A nanobody against an Hpt domain-containing protein from Eubacteriales

The surface that the nanobody covered on this Hpt domain-containing protein was mostly helical, with a short loop at one edge. It combined a patch rich in glutamate with small nonpolar side chains and several basic ones.

Target sequence: MDQDVFLQQLAKAGVNTEQAIGRFMGNTALFLRFMQRLPEALRFAEIRKALGEQDDENFYMLVHTLKGTAANLAAEELAECAQAILVEYRTSGFKHMHKLDSLLRETELESERLSKVLRNLDGVAENG

Starting nanobody: EVQLVESGGGLVQAGGSLRLSCVASGIISRRPIMAWYRQPPGNERDWVATILRRGTVNADSVKGRFTVSRDNAKNTLYLQMNSLEPEDTATYYCWDTRREIWGQGTLVTVSS

In silico complex, binder last:
Amino acid sequence: MDQDVFLQQLAKAGVNTEQAIGRFMGNTALFLRFMQRLPEALRFAEIRKALGEQDDENFYMLVHTLKGTAANLAAEELAECAQAILVEYRTSGFKHMHKLDSLLRETELESERLSKVLRNLDGVAENG
Amino acid sequence: EVQLVESGGGLVQAGGSLRLSCVASGIISRRPIMAWYRQPPGNERDWVATILRRGTVNADSVKGRFTVSRDNAKNTLYLQMNSLEPEDTATYYCWDTRREIWGQGTLVTVSS
């Protein structure tokens, strides 16, 4: 796989690749291994369950973890979406459920955009 | 320093329309998640509508009557309010979700 092409596609999907590689001490291969597993680490099903149950303990923790995971990999658009959920929750709790649902849907869409890039490169470059 | 300045409020008869503007100055994200809130006299602020990166979401009380939009070139958020009712009387505030800052507010009074 041509790493430069992959990095360009990640940048188009909202990842700050220069910052990410710097955080991995220049180890681009390690960064890419973590990035490829990012979608499985986001736990959207658990976040949705916690939202539907209005579970104060788990909802905040799960979204905060999602934001932190995205930020560590410099997936800035995804982290920004998660931050919007955290700000709304901190300000209003579960008062505006329709708003929280829409913010979570926005976050899921950003994750799907990134996942689409990751799946395309997985299927071409590194099967298995 | 980032500031939000609302305008367009005023007195209108029930059934009428108004368009509010919120101009953002300073450093603004390219597609910020922003919202309109309102505070009826003697009550707490209530959420009205939010503009997302790929759409909008409205509170049930204003669904079908209010439309939020933005002009990114002008850093301006709009609230088009149609079919106004006396219950819509409030000070309307612009809110930047990421920066957690409020505008100064613009008063809308709807008379019967």
């Amino acid at each position: 796989m041509d790493q430069d092409v992959f990095l360009q596609q990640l940048a188009k999907a909202g990842v700050n690749t220069e910052q990410a590689i710097g955080r991995f001490m220049g180890n681009t291969a390690l960064f890419l291994r973590f990035m490829q597993r990012l979608p499985e680490a986001l736990r959207f099903a658990e976040i949705r369950k916690a939202l539907g149950e209005q579970d104060d303990e788990n909802f905040y923790m799960l979204v905060h973890t999602l934001k932190g995971t995205a930020a560590n990999l410099a997936a800035e658009e995804l982290a920004e979406c998660a931050q919007a959920i955290l700000v709304e929750y901190r300000t209003s709790g579960f008062k505006h459920m329709h708003k929280l649902d829409s913010l979570l849907r926005e976050t899921e869409l950003e994750s799907e955009r990134l996942s689409k890039v990751l799946r395309n490169l997985d299927g071409v470059a590194e099967n298995g | 320093e980032v500031q939000l300045v609302e305008s367009g409020g005023g007195l209108v008869q029930a059934g009428g329309s108004l368009r509010l503007s919120c101009v953002a100055s300073g450093i603004i994200s390219r597609r910020p998640i922003m919202a309109w809130y309102r505070q009826p006299p003697g009550n707490e602020r209530d959420w009205v509508a939010t503009i997302l990166r790929r759409g909008t979401v409205n509170a049930d009380s204003v669904k079908g009557r209010f439309t939020v939009s933005r002009d990114n070139a002008k850093n301006t958020l709009y609230l088009q309010m149609n079919s106004l009712e006396p219950e819509d009387t409030a000070t309307y505030y612009c809110w930047d979700t990421r920066r957690e800052i409020w505008g100064q507010g613009t008063l809308v009074t709807v008379s019967s």

Every structure and outcome described here came from computational prediction, and none from laboratory measurement. Residues are numbered sequentially along each chain, without an antibody numbering scheme.

In the starting model, the binder's CDR2 residues Arg53 and Arg54 faced the target's acidic patch at Glu77, Glu80, Glu106 and Glu110. The binder's Ile33, Thr50, Leu52 and Val57 lay along the target's His98, Lys99, Ser102 and Leu103, while its framework reached Lys95, His96 and Lys99. CDR3 covered the target's Glu80, Ala84, Val87 and Arg90. Each variant was made from, and compared with, the best design so far, called the template. Mutated residues always belong to the binder.

1. Ser29 to Ala, in CDR1, left the predicted affinity about the same. The serine had only grazed the target's Glu80, and the alanine made no lasting contact. The hydroxyl apparently contributed little, and the starting design remained the template.

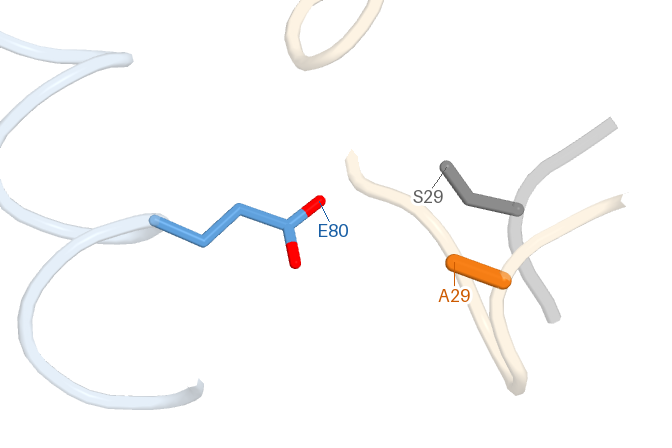
Ser29 to Ala near the target's Glu80, with the old side chain in gray, the new one in orange and target residues in blue. In every panel, a dashed line is a polar contact in that particular model; the text follows the consensus of the predictions, so the two can differ.

2. Arg54 to Lys, in CDR2, was computed to be unfavorable. The arginine had made a backbone hydrogen bond to the target's Glu106, rested against that residue and formed a salt bridge with Glu110, close to the like charge of Arg113. The variant could not be placed with confidence, so the cause was unclear, but keeping a positive charge was not enough.

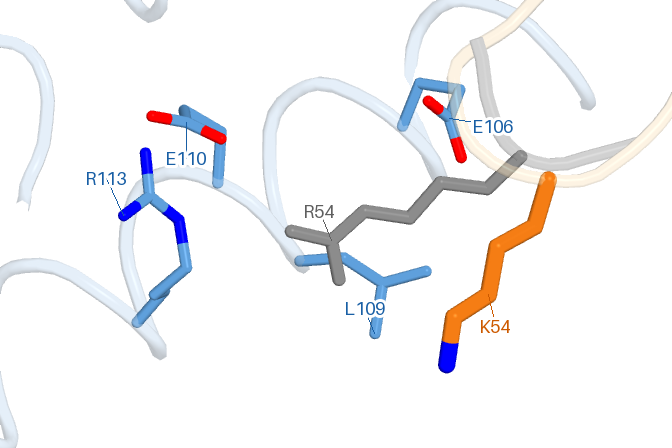
Arg54 to Lys with the target's Glu106, Leu109, Glu110 and Arg113.

3. Leu52 to Phe, also in CDR2, came out behind in the prediction. The leucine had nestled against the target's Ser102 and Leu103, whereas the variant had no reliable binding geometry. A broad, rigid ring may have been hard to accommodate against this helix.

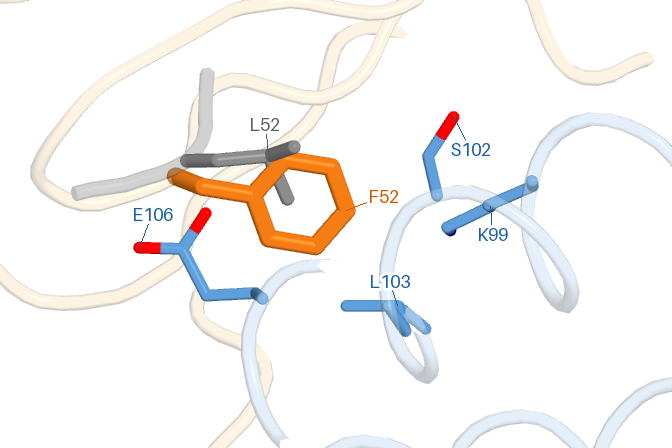
Leu52 to Phe, overlaid on the template's pose, with the target's Lys99, Ser102, Leu103 and Glu106.

4. For Arg54 to Phe, the prediction was essentially level. The salt bridge to the target's Glu110 disappeared, as did the like-charge pairing with Arg113, while the ring lay against Glu106 and Leu109 and the backbone hydrogen bond survived. Elsewhere the binder's Leu52 reached Glu106, but Ile33 left Leu103, Thr50 left Lys99 and Arg98 lost its salt bridge to Glu80. Gains and losses seemed to cancel, and the template stood.

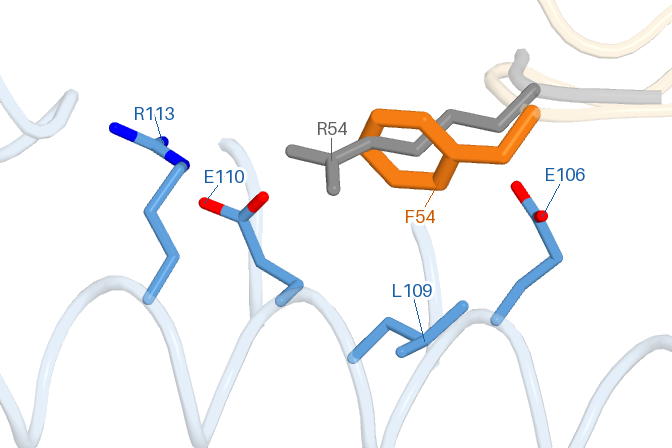
Arg54 to Phe with the target's Glu106, Leu109, Glu110 and Arg113.

5. Thr50 to Ala, in CDR2, was computed to be neutral. The threonine had leaned on the target's Lys99. The variant's position on the target was uncertain, so the result only hinted that this contact was dispensable.

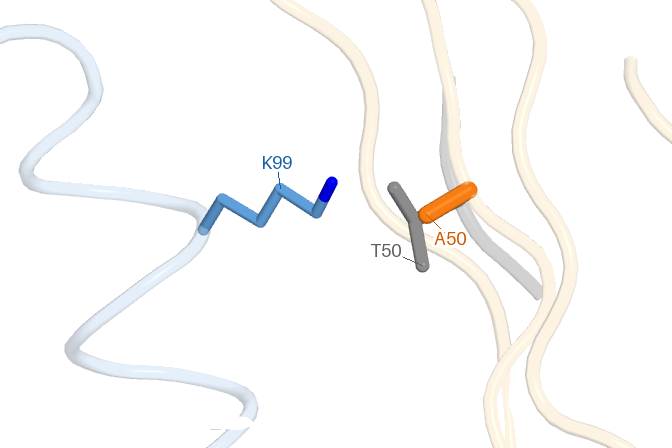
Thr50 to Ala beside the target's Lys99.

6. With Ile33 to Arg, in CDR1, predicted affinity was lower. The isoleucine had made a nonpolar contact with the target's Leu103, and no dependable pose emerged for the variant. A long, charged side chain plausibly fitted poorly where a compact, branched one had sat, despite the glutamates nearby.

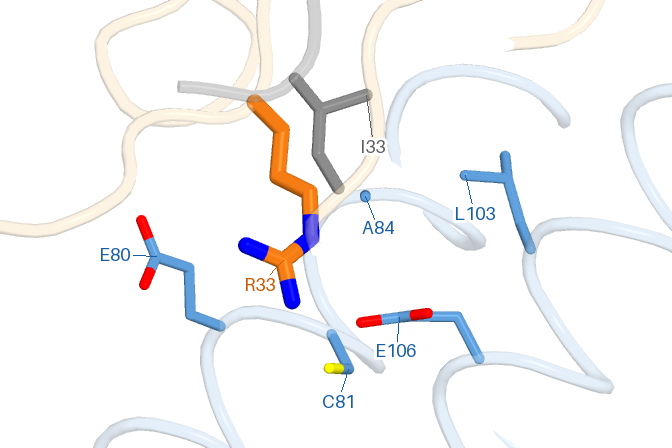
Ile33 to Arg among the target's Glu80, Cys81, Ala84, Leu103 and Glu106.

7. Glu100 to Trp, in CDR3, fell behind the template in the prediction. The glutamate had touched the target's Val87 and paired with Arg90. The variant's placement was unresolved, though the bulk of an indole ring was a possible cause of the setback.

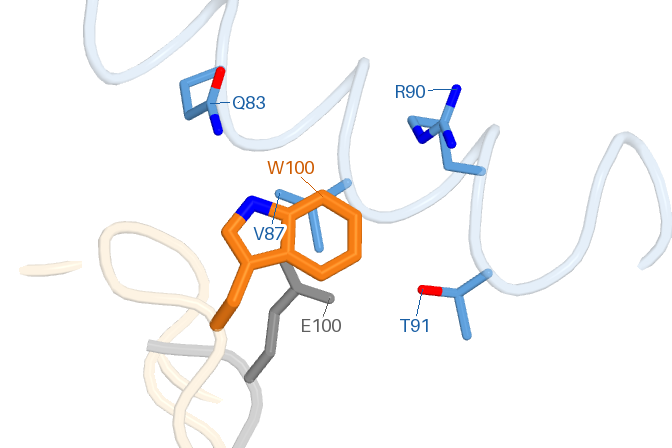
Glu100 to Trp with the target's Gln83, Val87, Arg90 and Thr91.

8. Thr50 to Asp together with Arg53 to His made no appreciable difference to predicted affinity. The threonine had contacted the target's Lys99, while the arginine had formed salt bridges with Glu77 and Glu80 and met Glu106 through packing and a backbone hydrogen bond. Without a trustworthy pose, the contacts could not explain why removing so well connected an arginine cost nothing overall. Neither mutation was kept.

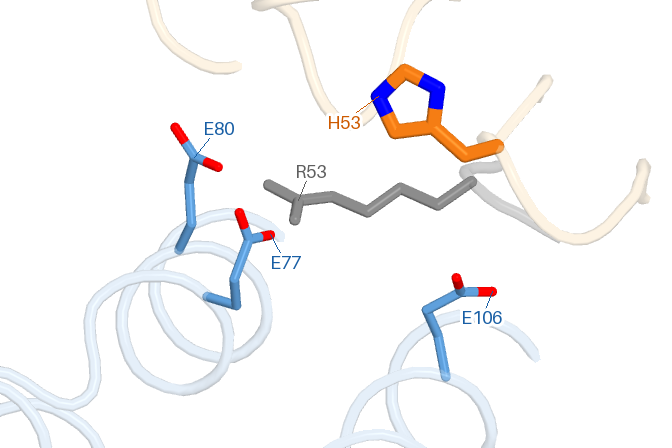
Arg53 to His, overlaid on the template's pose, with the target's Glu77, Glu80 and Glu106.

9. Asn58 to Tyr, in CDR2, was unfavorable by computation. The asparagine had merely brushed the target's His98, and the variant did not settle into a convincing orientation. So marginal a contact offered no explanation for the loss.

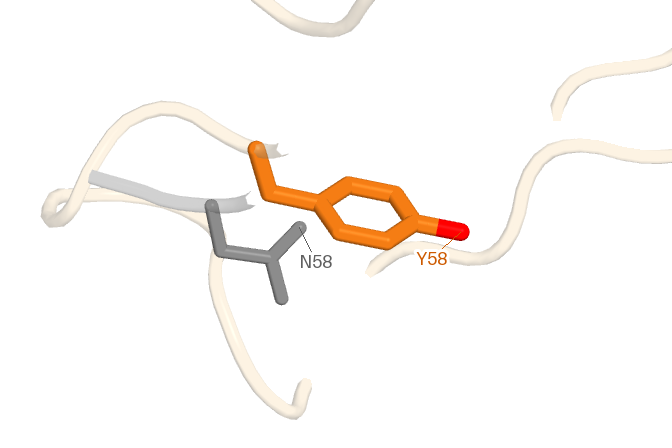
Asn58 to Tyr, with no target residue near enough to be drawn.

10. Arg54 to Asn came out even in the prediction. The asparagine gave up the salt bridge to the target's Glu110, but kept the backbone hydrogen bond and packing at Glu106 and added a further hydrogen bond there. The binder's Leu52 shifted from Leu103 to Glu106 and Glu100 bonded to Gln83, while Ile33 and Thr50 lost their hold on Leu103 and Lys99. As with phenylalanine, the charge appeared expendable when the grip on Glu106 persisted. The template was unchanged.

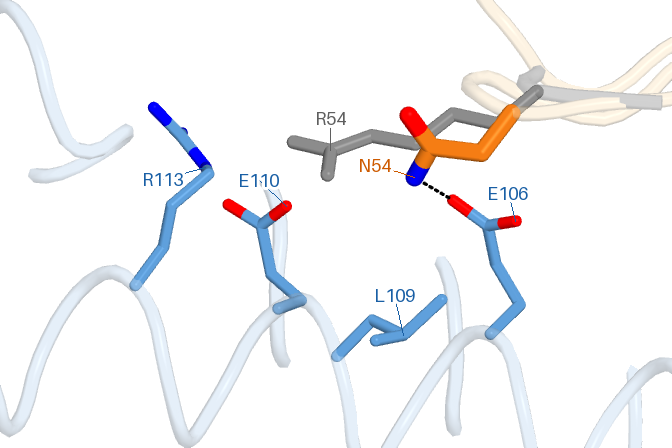
Arg54 to Asn with the target's Glu106, Leu109, Glu110 and Arg113.

11. Glu100 to Gln was computed to be favorable. The glutamine still lay against the target's Val87, although the salt bridge to Arg90 was gone, and the binder's Leu52 gained a contact with Glu106. Exposed salt bridges often yield little because both partners must shed water. A neutral side chain of the same size may also have suited a glutamate-rich surface better, without the bulk of tryptophan. This variant became the template.

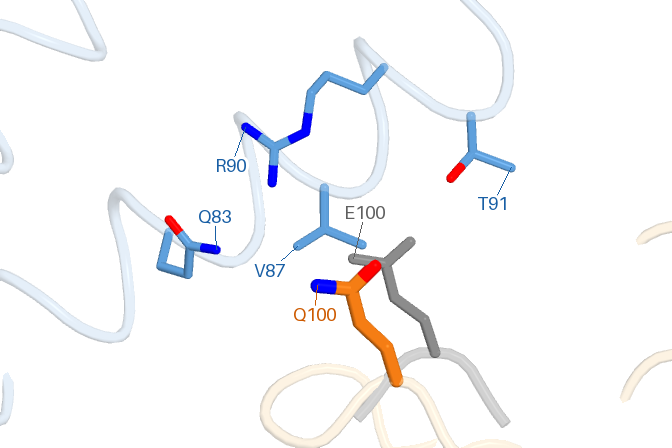
Glu100 to Gln with the target's Gln83, Val87, Arg90 and Thr91.

12. Thr50 to Ile combined with Val57 to Tyr, both in CDR2, gave a far lower predicted affinity. In the template, the threonine had both touched and hydrogen-bonded to the target's Lys99, and the valine had rested on Ser102. The variant could not be positioned reliably. Both replacements were larger, which suggested crowding, but neither could be blamed individually.

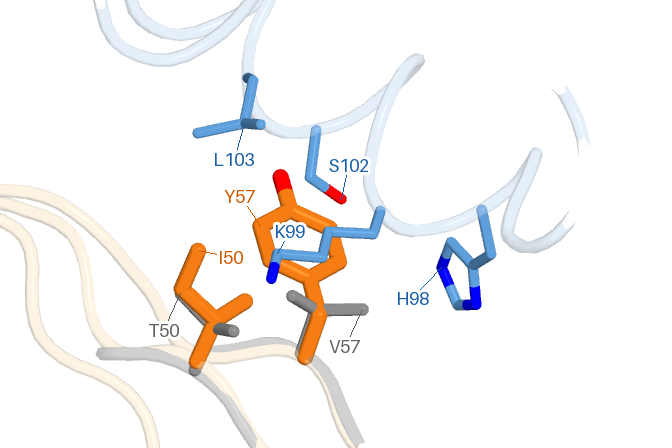
Val57 to Tyr and Thr50 to Ile, overlaid on the template's pose, with the target's His98, Lys99, Ser102 and Leu103.

13. Arg54 to Phe, now on the Gln100 template, left the prediction about where it had been. The backbone hydrogen bond to the target's Glu106 remained, while the side chain exchanged packing on Glu106 and Leu109 for packing on Arg113. The binder's Arg53 took over the salt bridge to Glu110, which may have compensated for the missing charge. The template retained Arg54.

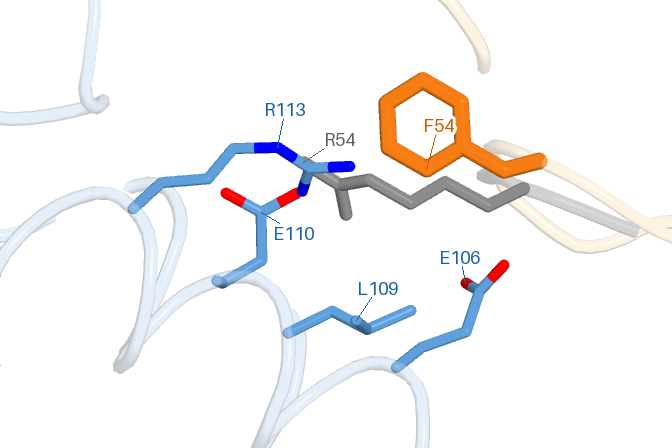
Arg54 to Phe on the Gln100 template, with the target's Glu106, Leu109, Glu110 and Arg113.

14. Arg53 to Lys with Arg54 to Ile came out far behind in the prediction. Between them, the arginines had formed salt bridges with the target's Glu77, Glu80 and Glu110, made backbone hydrogen bonds to Glu106 and covered Leu109. No credible pose was found for the variant. Each position had been changed before without net loss, so the fault may have lain with these particular side chains or with replacing both at once.

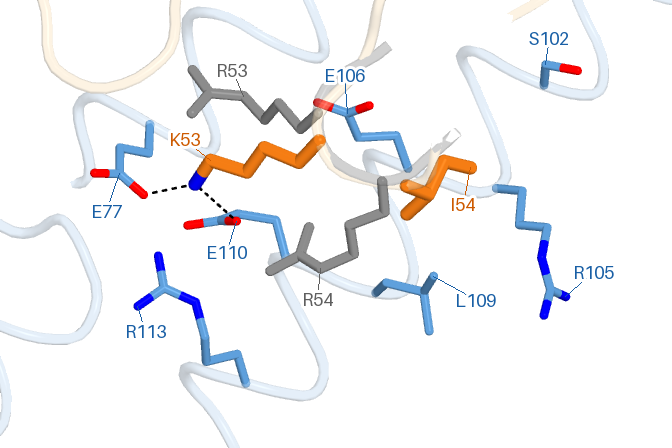
Arg53 to Lys and Arg54 to Ile with the target's Glu77, Glu106, Leu109, Glu110 and Arg113.

15. Ile33 to Met was computed to be strongly unfavorable. The isoleucine had sat against the target's Leu103, and the variant's binding geometry was left in doubt. Since methionine is also nonpolar, this result and the earlier one with arginine suggested that the position depended on a short, branched shape.

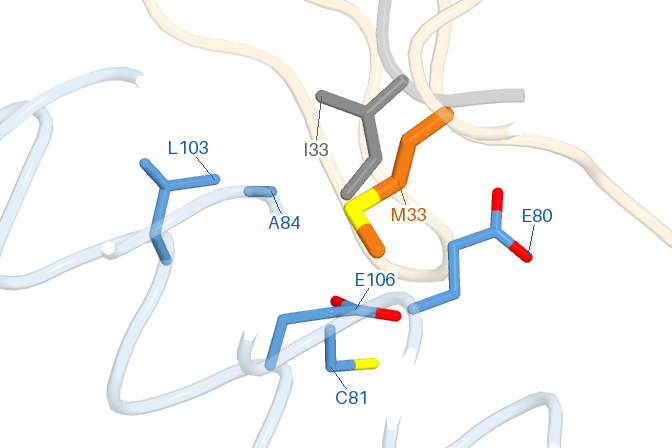
Ile33 to Met among the target's Glu80, Cys81, Ala84, Leu103 and Glu106.

16. Thr97 to Asn, in CDR3, gave a far higher predicted affinity. The threonine had lain against the target's Ala84 and Val87; the asparagine kept Ala84 and hydrogen-bonded to the backbone of Glu80. Elsewhere the binder's Ile33 reached Glu80, Arg53 paired with Glu110 while nearing the like-charged Arg113, and Gln100 left Val87. A bond to the relatively rigid main chain may have helped fix the loop in place. The variant, carrying Asn97 and Gln100, became the template.

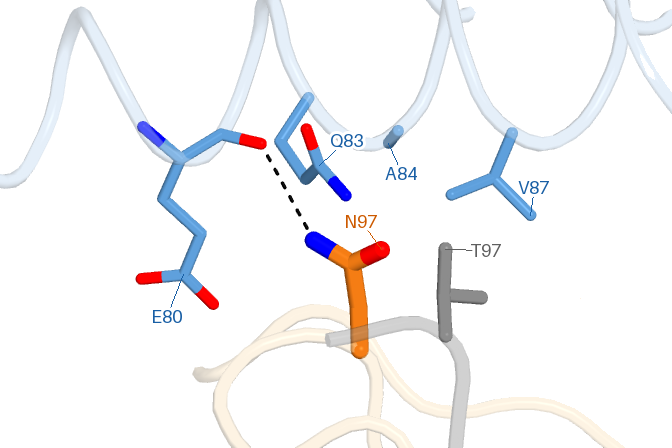
Thr97 to Asn with the target's Glu80, Gln83, Ala84 and Val87.

17. Arg54 to Phe paired with Asn58 to Tyr lowered the predicted affinity. The phenylalanine kept the packing on the target's Glu106 and Leu109, but lost the salt bridges to Glu106 and Glu110 and, this time, the backbone hydrogen bond. Neither residue at position 58 held a steady contact, and the binder's Ile33 withdrew from Glu80. On earlier templates Phe54 alone had been neutral and Tyr58 alone unfavorable, which cast suspicion on the tyrosine without settling the matter.

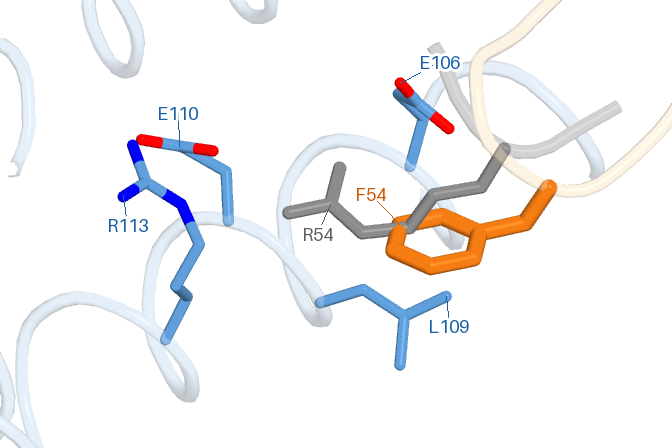
Arg54 to Phe on the Asn97 template, with the target's Glu106, Leu109, Glu110 and Arg113.

18. Ile28 to Thr in CDR1, with Leu52 to Met in CDR2, came out ahead in the prediction. Position 28 had no persistent target contact before or after. The methionine kept the leucine's contacts with the target's Ser102 and Glu106 and also reached Leu103. The binder's Val57 gained His98 and Gln100 hydrogen-bonded to Gln83, while Ile33 left Glu80. A flexible chain may have followed the helix better than leucine or phenylalanine, although the credit could not be divided between the mutations. Both entered the template.

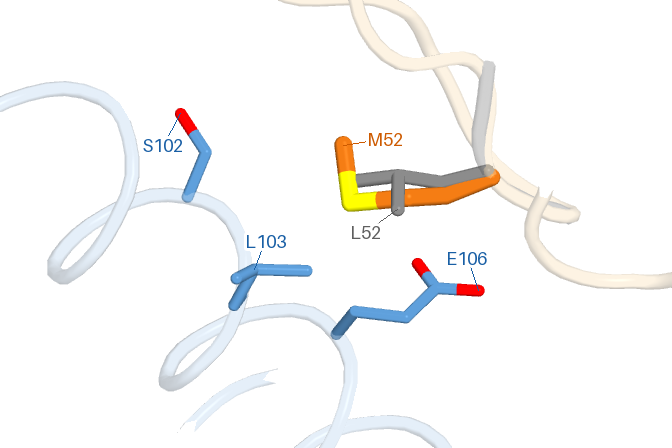
Leu52 to Met with the target's Ser102, Leu103 and Glu106.

The best design overall was variant 18, which carried Ile28 to Thr, Leu52 to Met, Thr97 to Asn and Glu100 to Gln. It came out far ahead of the starting design in the prediction, and its interface was modelled with confidence.

Final nanobody: EVQLVESGGGLVQAGGSLRLSCVASGITSRRPIMAWYRQPPGNERDWVATIMRRGTVNADSVKGRFTVSRDNAKNTLYLQMNSLEPEDTATYYCWDNRRQIWGQGTLVTVSS

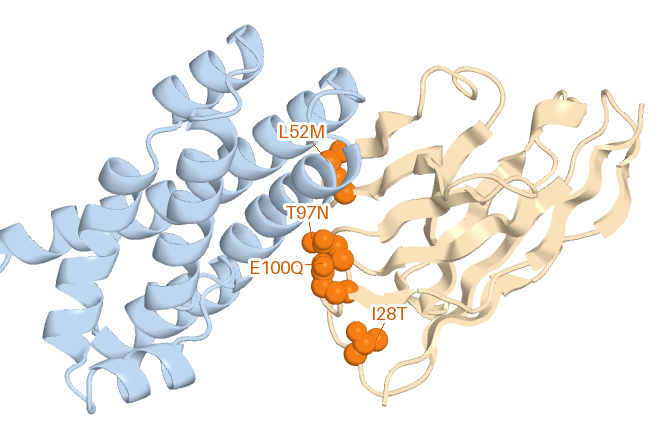
The whole final complex, with the target in pale blue, the binder in pale orange and the side chains that differ from the start as orange spheres.

Against this target, the predictions favored a binder that met the acidic patch with arginines. In the final model, the binder's Arg30 and Arg53 paired with the target's Glu77, Arg98 with Glu80, Arg53 and Arg54 with Glu110, and Arg54 with Glu106. Positions 53 and 54 also made backbone hydrogen bonds to Glu106. Position 54 tolerated phenylalanine or asparagine when that bond survived, though neither improved on arginine.

Along the helices, the predictions favored close fit from side chains of moderate size. The binder's branched Ile33 ended up against the target's Cys81 and Ala84, and its flexible Met52, introduced together with Thr28, spanned Ser102, Leu103 and Glu106. The binder's Tyr37, Trp47, Val57 and Asn58 held the edge around the target's His96, His98 and Lys99. In CDR3, neutral amides were preferred: Asn97, which brought the large predicted gain and bonded to the backbone of the target's Glu80, and Gln100, which bonded to Gln83.

The predictions argued against long, unbranched side chains at binder position 33, aromatic rings at 52, 58 and 100, and lysine at 54. They also disfavored the combinations of Ile50 with Tyr57 and Lys53 with Ile54.